# Redesigning a helical minibinder against a cyanobacterial phosphatase

The target was a protein-tyrosine-phosphatase from unclassified Cyanobacteriota: MIKVLFVCTGNICRSPSAEGVFRHLVQESGLGDHIECASAGTDDYHEGHYPDNRAIAAAENRGYDITSITAQALKPEHFDEYDYLLAMAHNHFNILMRRTTDDNRHKIFLFMEFASDEDQIPGVPDPFYDKSRGFELALDMIEQGCRGLLEHIKVEELDMAASNA

Our starting point was a 72-residue minibinder: NEEQEALRVIRRMLRIYRRRKRRFRENGDDGDGDDGVLRHLRRRFRRLNRRLRRRYPRLRDEFLQLRRQLQQ

Backbone model:
Amino acid sequence: MIKVLFVCTGNICRSPSAEGVFRHLVQESGLGDHIECASAGTDDYHEGHYPDNRAIAAAENRGYDITSITAQALKPEHFDEYDYLLAMAHNHFNILMRRTTDDNRHKIFLFMEFASDEDQIPGVPDPFYDKSRGFELALDMIEQGCRGLLEHIKVEELDMAASNA
Amino acid sequence: NEEQEALRVIRRMLRIYRRRKRRFRENGDDGDGDDGVLRHLRRRFRRLNRRLRRRYPRLRDEFLQLRRQLQQ
Repeated sequence: MIKVLFVCTGNICRSPSAEGVFRHLVQESGLGDHIECASAGTDDYHEGHYPDNRAIAAAENRGYDITSITAQALKPEHFDEYDYLLAMAHNHFNILMRRTTDDNRHKIFLFMEFASDEDQIPGVPDPFYDKSRGFELALDMIEQGCRGLLEHIKVEELDMAASNA
Repeated sequence: NEEQEALRVIRRMLRIYRRRKRRFRENGDDGDGDDGVLRHLRRRFRRLNRRLRRRYPRLRDEFLQLRRQLQQ
């Protein structure tokens, strides 16, 4: 089982959206027995809360269900438990790198590294203070990153290039 | 196709490795874990490179070229 954790600040906008999109792609590919995912926040302000209603609406309009996800704070045991810890933005990457142990540091990636072939890798913008367009932009980027991440896991971890489930 | 997916993935690994190596140099971080990260990424790359060369023999020269770039 390959375990993936998406990390942002509050775990109510970006990281639960990534969890929902990625879970959908995993199920659509028939890989649910091989890959599981979750999300967490670097802060605990929203622990126990459902995602932001705007994130829920944007995801739902594209066929993704994130309504069952509840916010959780990032915990030390997450670094041992997960195979991939994906920072939604650069500040989350820096926080993960500071909080991890040496043995787990190799598991930490900037999420959009899986979306782009370019040298300069963007973070997923924080949509919290934006109107619905910010949530749509973030979700566009999340879809790109999740597709690239699934491709990567299939090829490297599961020894499945181009294979259909 | 499968061959193009394999090339994309291993090229991505090389870019991630190079970006991580550059980041460590620029930050001046002397933590022992930084050496371990680069060793781990190199090991993963080499393992995948060998597997892909066996599975996609038509791309053998491309994979060998990428392995040489890892040393640069």

The site combined an acidic surface, including target E113, D117, E151, E156, E157 and D159, with nonpolar F93, M97, F109 and F114. The binder met it with two arginine-rich helices. Every structure and outcome here was computed, and none was tested by experiment. Each round altered the best design so far, which we'll call the template.

## Round 1: I16Q, R20Y and R23W

Together, I16Q, R20Y and R23W were predicted to destabilize the complex severely. In the binder's first helix, Q16 still lay against target F109 and E113, Y20 moved from target F93 to M97, and W23 added contact with M97. Binder R44 lost its links to target Y84 and E157. Removing two positive charges near an acidic surface may have outweighed the new packing.

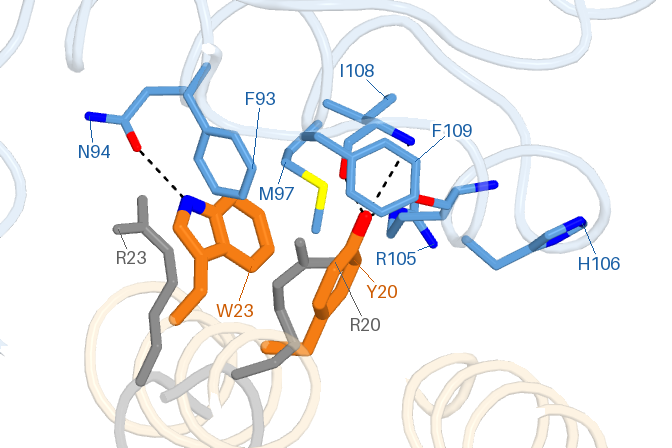
R20Y and R23W near target F93, N94 and M97, with old side chains gray, new ones orange and target residues blue. These views use one predicted model apiece and draw its polar contacts as dashes; the discussion ignores those that don't recur across predictions.

## Round 2: R15N and R20M

With R15N and R20M, predicted binding was greatly reduced. Binder R15 had formed a salt bridge with target D117, while R20 had touched target F93 and hydrogen-bonded to the I108 backbone. The variant could not be placed reliably, so lost charge was only a plausible cause.

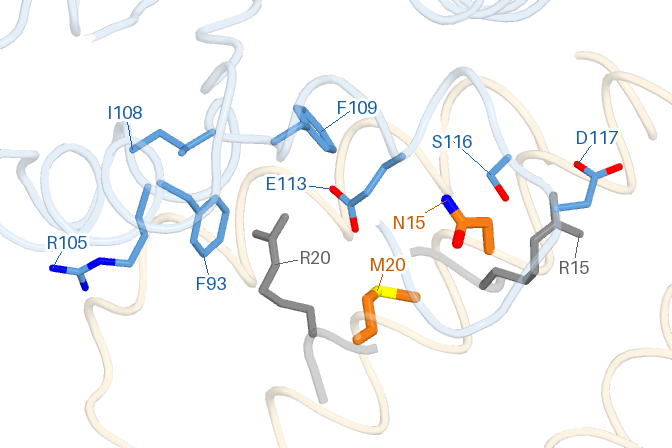
R20M and R15N overlaid on the template's pose, near target F93, I108 and D117.

## Round 3: N1R, E2Q and R51Y

The design carrying N1R, E2Q and R51Y was expected to be a weaker binder. Its first two residues hardly engaged the target. In its second helix, Y51 found new packing and backbone hydrogen bonds but gave up arginine's salt bridge to target D159, possibly a poor trade.

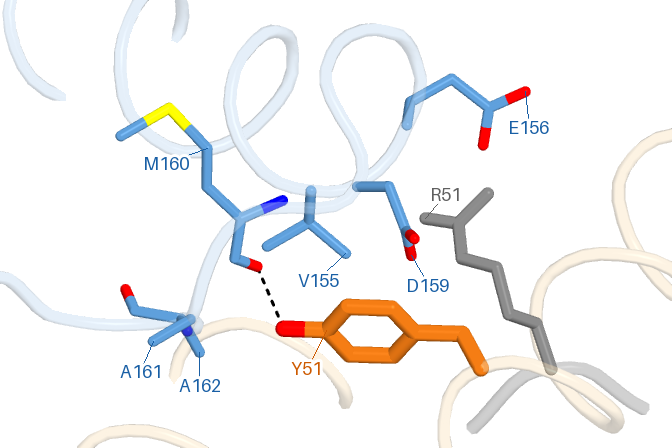
R51Y beside target V155, D159 and M160.

## Round 4: I16R, R23V and D34Q

I16R, R23V and D34Q left predicted binding essentially unchanged, so the starting design remained the template. Binder R16 packed against target F109 and F114 and paired with E113, whereas V23 let go of target F93 and N94. Binder Q34 only grazed the surface. Gains and losses may have cancelled.

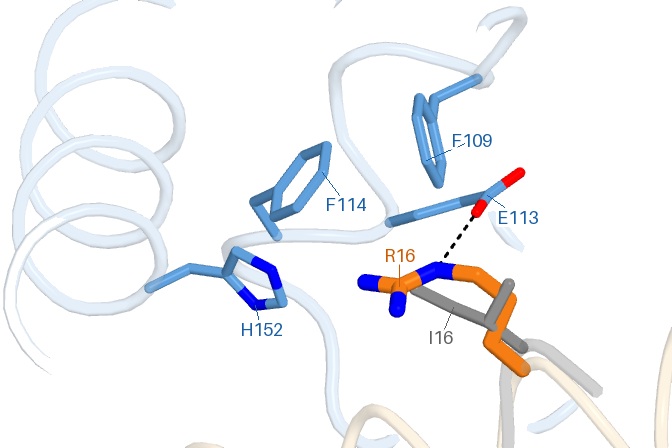
I16R among target F109, E113 and F114.

## Round 5: E2A and G36K

E2A and G36K were predicted to stabilize the complex, and both entered the template. Where glycine had made no lasting contact, binder K36 reached from the second helix to target D102 and formed a salt bridge with D103. Binder A2 made little contact, although shedding an acid may also have helped.

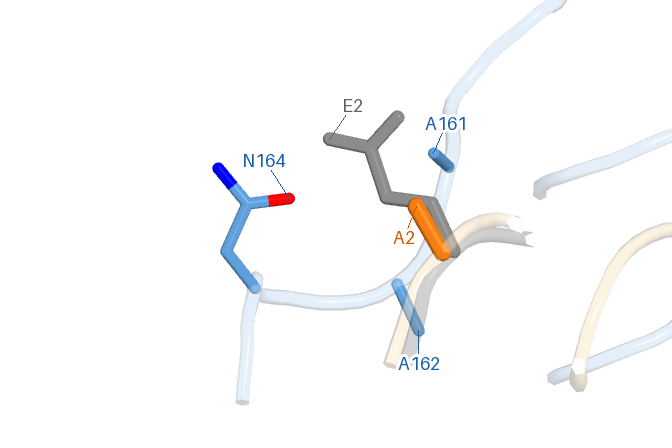
E2A near target A161, A162 and N164.

## Round 6: N1M, E5K and I16S

After N1M, E5K and I16S, the design was predicted to bind far more weakly, and no dependable arrangement emerged. Binder N1 had been free of the target, E5 had sat beside target E151, and I16 had nestled against F109, E113 and F114. A small, polar serine probably covered that aromatic patch poorly, though its effect was not isolated.

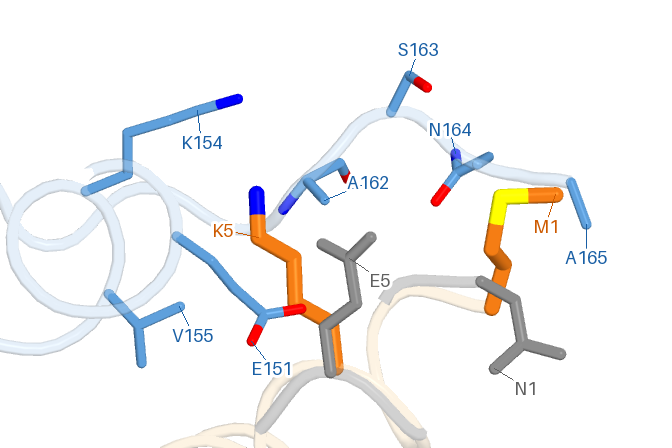
E5K and N1M superimposed on the template's pose, near target E151 and A162.

## Round 7: N1S, R23Y and G33S

N1S, R23Y and G33S gave what was expected to be a stronger binder, and all three were carried forward. Binder Y23 preserved the contact with target F93 and the hydrogen bond to N94 while adding M97, a good partner for an aromatic ring. Binder S33 hydrogen-bonded to target D102 and R105, which glycine had merely brushed. Either could explain the gain; binder S1 stayed out of the interface.

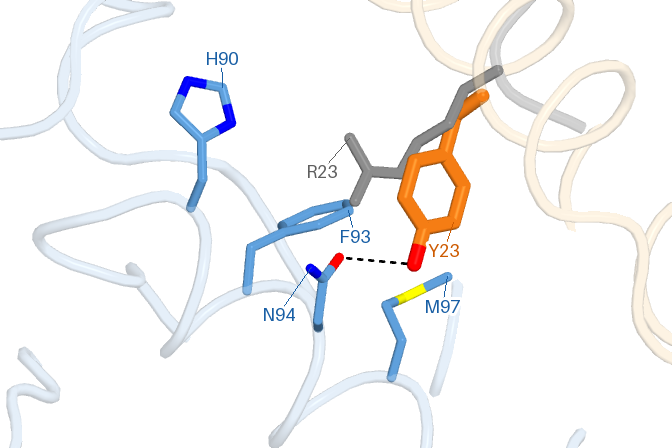
R23Y beside target F93, N94 and M97.

## Round 8: R12E, F24L and L48V

R12E, F24L and L48V sharply reduced predicted binding, leaving no trustworthy model of the complex. Binder R12 had engaged target F114, G148, E151 and H152, so reversing its charge probably brought repulsion from E151. The other changes shrank side chains that had rested on target M97, R105 and E156.

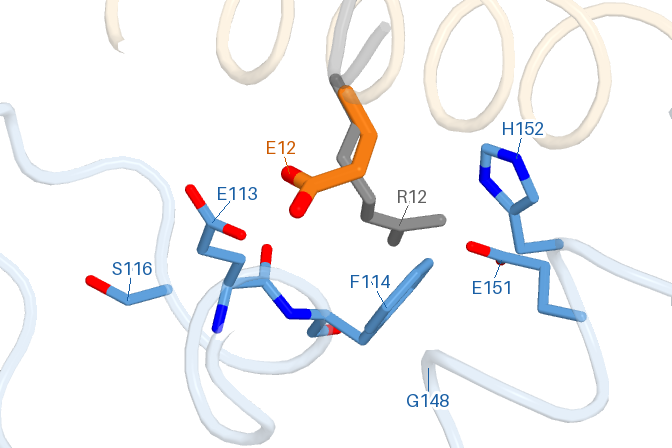
R12E placed on the template's pose, near target F114, E151 and H152.

## Round 9: I16E, R20L and R44Q

The combination of I16E, R20L and R44Q was expected to be a much weaker binder, and its placement was uncertain. In the template, binder R20 now paired with target E113, and R44 with E156 and E157. The changes removed both positive charges and put an acid where I16 had touched E113, all plausibly harmful.

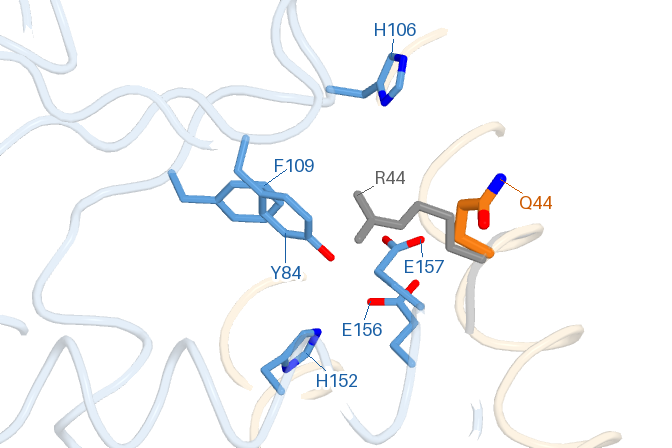
R44Q overlaid on the template's pose, near target Y84, E156 and E157.

## Round 10: R19H, F24I and L48Y

With R19H, F24I and L48Y, the complex was predicted to be strongly destabilized. Binder H19 offered target E113 a hydrogen bond in place of a salt bridge and no longer reached the E118 backbone. Binder I24 lost phenylalanine's hold on target M97 and R105. Extra contact between binder Y48 and target V155 apparently could not compensate.

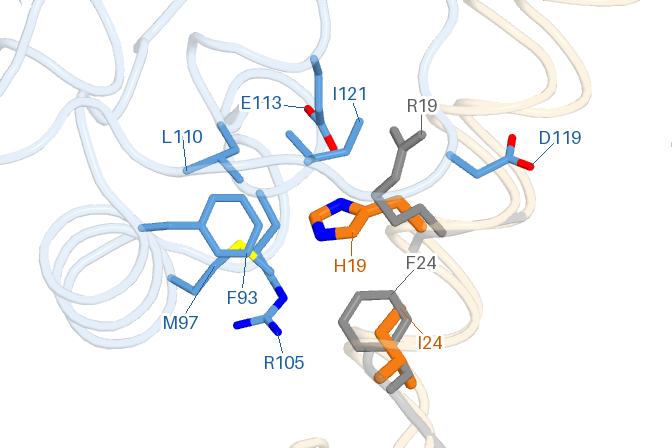
R19H and F24I with target M97, R105 and E113.

## Round 11: E5A, V37T and R47K

For E5A, V37T and R47K, predicted binding stayed about level, and the template stood. Binder A5 still touched target E151, and T37, shaped much like valine, still met target R105 and H106. Binder position 47 had no stable partner before or after.

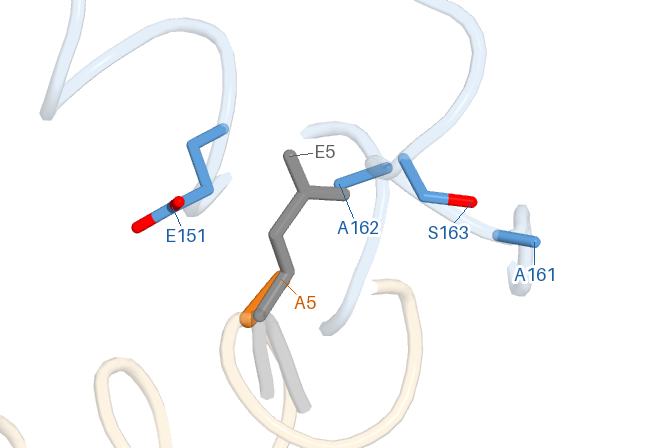
E5A near target E151 and A162.

## Round 12: R20Y and S33D

R20Y and S33D produced a design predicted to bind much more weakly. Binder Y20 reached target M97 and nearby backbone but surrendered the salt bridge to E113. Binder D33 lost serine's hydrogen bonds and brought a negative charge up against target D102. Both changes looked electrostatically unfavorable.

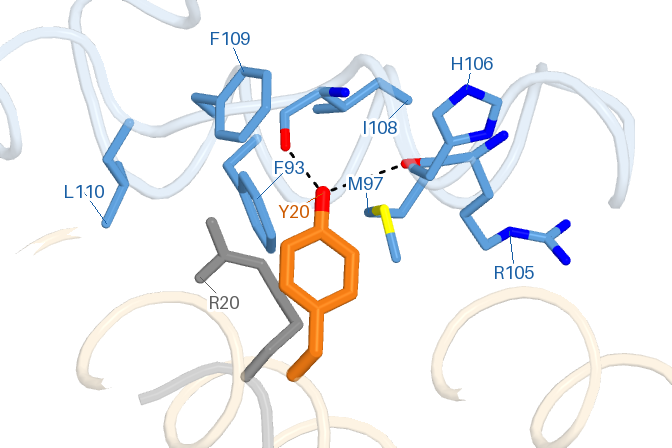
R20Y among target F93, M97, R105 and I108.

## Round 13: V9T and V37T

V9T and V37T made little difference to predicted binding and were not kept. Binder T9 retained target H152 and V155 while losing E151, and T37 retained R105 and H106. A small, branched shape seemed sufficient at both positions.

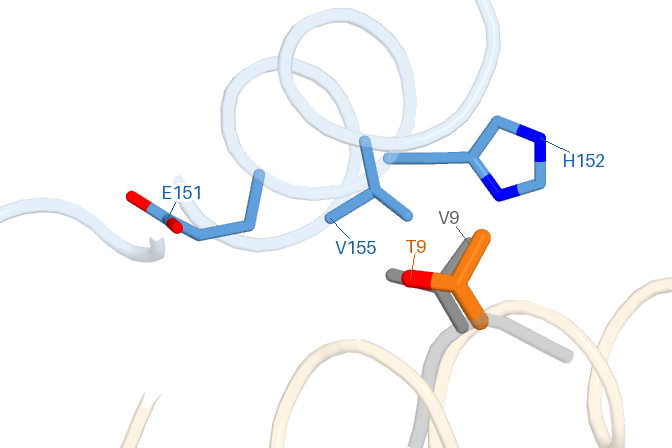
V9T beside target E151, H152 and V155.

## Round 14: R20M and R44L

R20M and R44L were predicted to destabilize the complex greatly, with no reliable binding geometry. These nonpolar side chains could not reproduce the arginines' salt bridges to target E113, E156 and E157, or the hydrogen bond to Y84, which probably accounted for the loss.

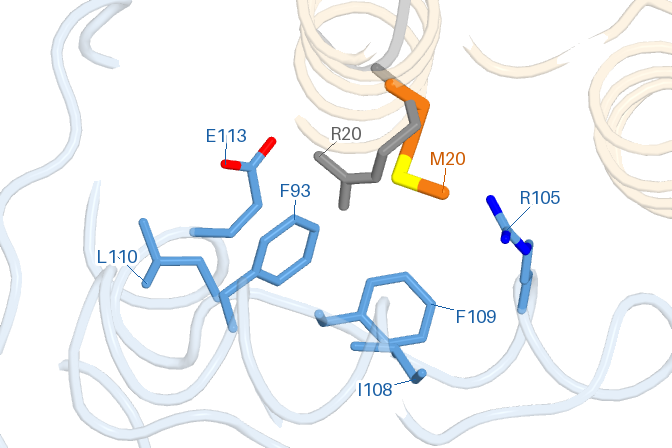
R20M superimposed on the template's pose, near target F93 and E113.

## Round 15: E5Q, R8Y and R15N

Following E5Q, R8Y and R15N, predicted binding was roughly unchanged, and the template was retained. Binder Q5 and Y8 only skimmed the target, while N15 hydrogen-bonded to the backbone of target D117. Salt bridges to E151 and D117 disappeared, so the contacts did not readily explain this tolerance. It did suggest that R20M had been the costlier change in round 2.

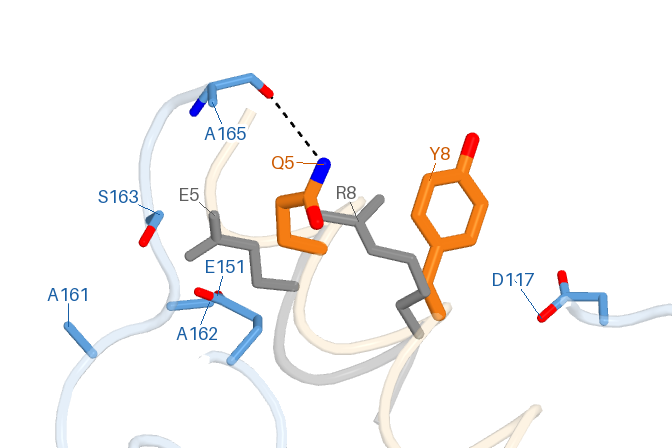
E5Q and R8Y near target D117, E151 and A162.

## Round 16: E5R and G31N

E5R and G31N were predicted to leave binding about as tight as before, and neither was adopted. Binder R5 left target E151 and lay along A162, S163 and N164, while binder N31 found no partner. Relieving the like-charge pairing with E151 brought no evident benefit.

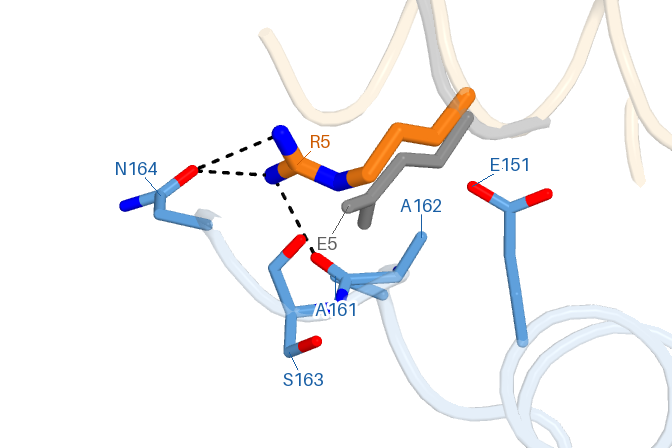
E5R with target E151, A162, S163 and N164.

## Round 17: R44K and R51K

With R44K and R51K, the design was expected to be a comparable binder, so the template stayed. Binder K44 lost the hydrogen bond to target Y84 but kept the salt bridges to E156 and E157, suggesting that charge mattered most there. Binder K51 largely withdrew from target D159, so losing that salt bridge could not by itself explain round 3.

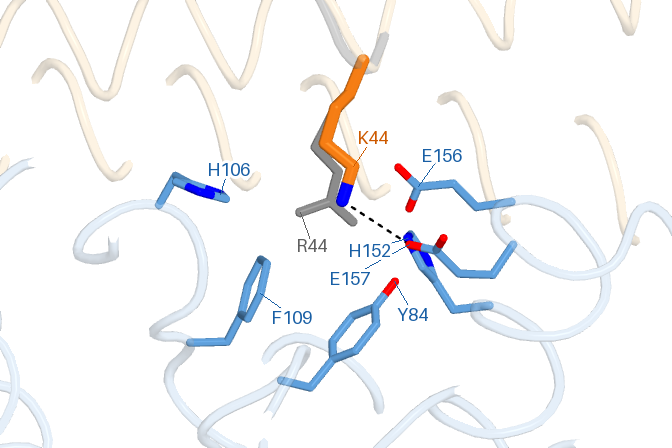
R44K beside target Y84, E156 and E157.

## The resulting design and its lessons

The best design came from round 7 and was predicted to bind more tightly than the start, with a confidently modelled interface.

It carried N1S, E2A, R23Y, G33S and G36K: SAEQEALRVIRRMLRIYRRRKRYFRENGDDGDSDDKVLRHLRRRFRRLNRRLRRRYPRLRDEFLQLRRQLQQ

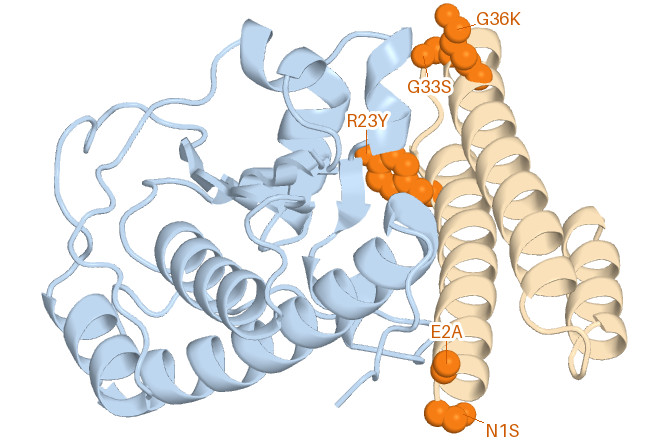
The whole final complex, with the target pale blue, the binder pale orange and side chains that differ from the start as orange spheres.

So what did this target want? The predictions favored long, positive side chains facing its acids: binder R19 and R20 at target E113, arginine or lysine at binder position 44 against E156 and E157, and binder R12 near F114 and E151. Every variant that replaced R20 was predicted to bind far more weakly, although that residue was never changed alone.

They also favored covering the nonpolar patches, with isoleucine or a long arginine at binder position 16 against target F109 and F114, and aromatic binder Y23 and F24 around target F93 and M97. Binder S33 and K36 supplied polar partners for target D102, D103 and R105, each arriving alongside other changes. Binder positions 5, 8, 9, 15 and 37 appeared more forgiving.

The predictions argued against acids at binder positions 12, 16 and 33, a small polar residue at 16, smaller aliphatic residues at 24, and stripping positive charge from the middle of the interface in exchange for extra packing.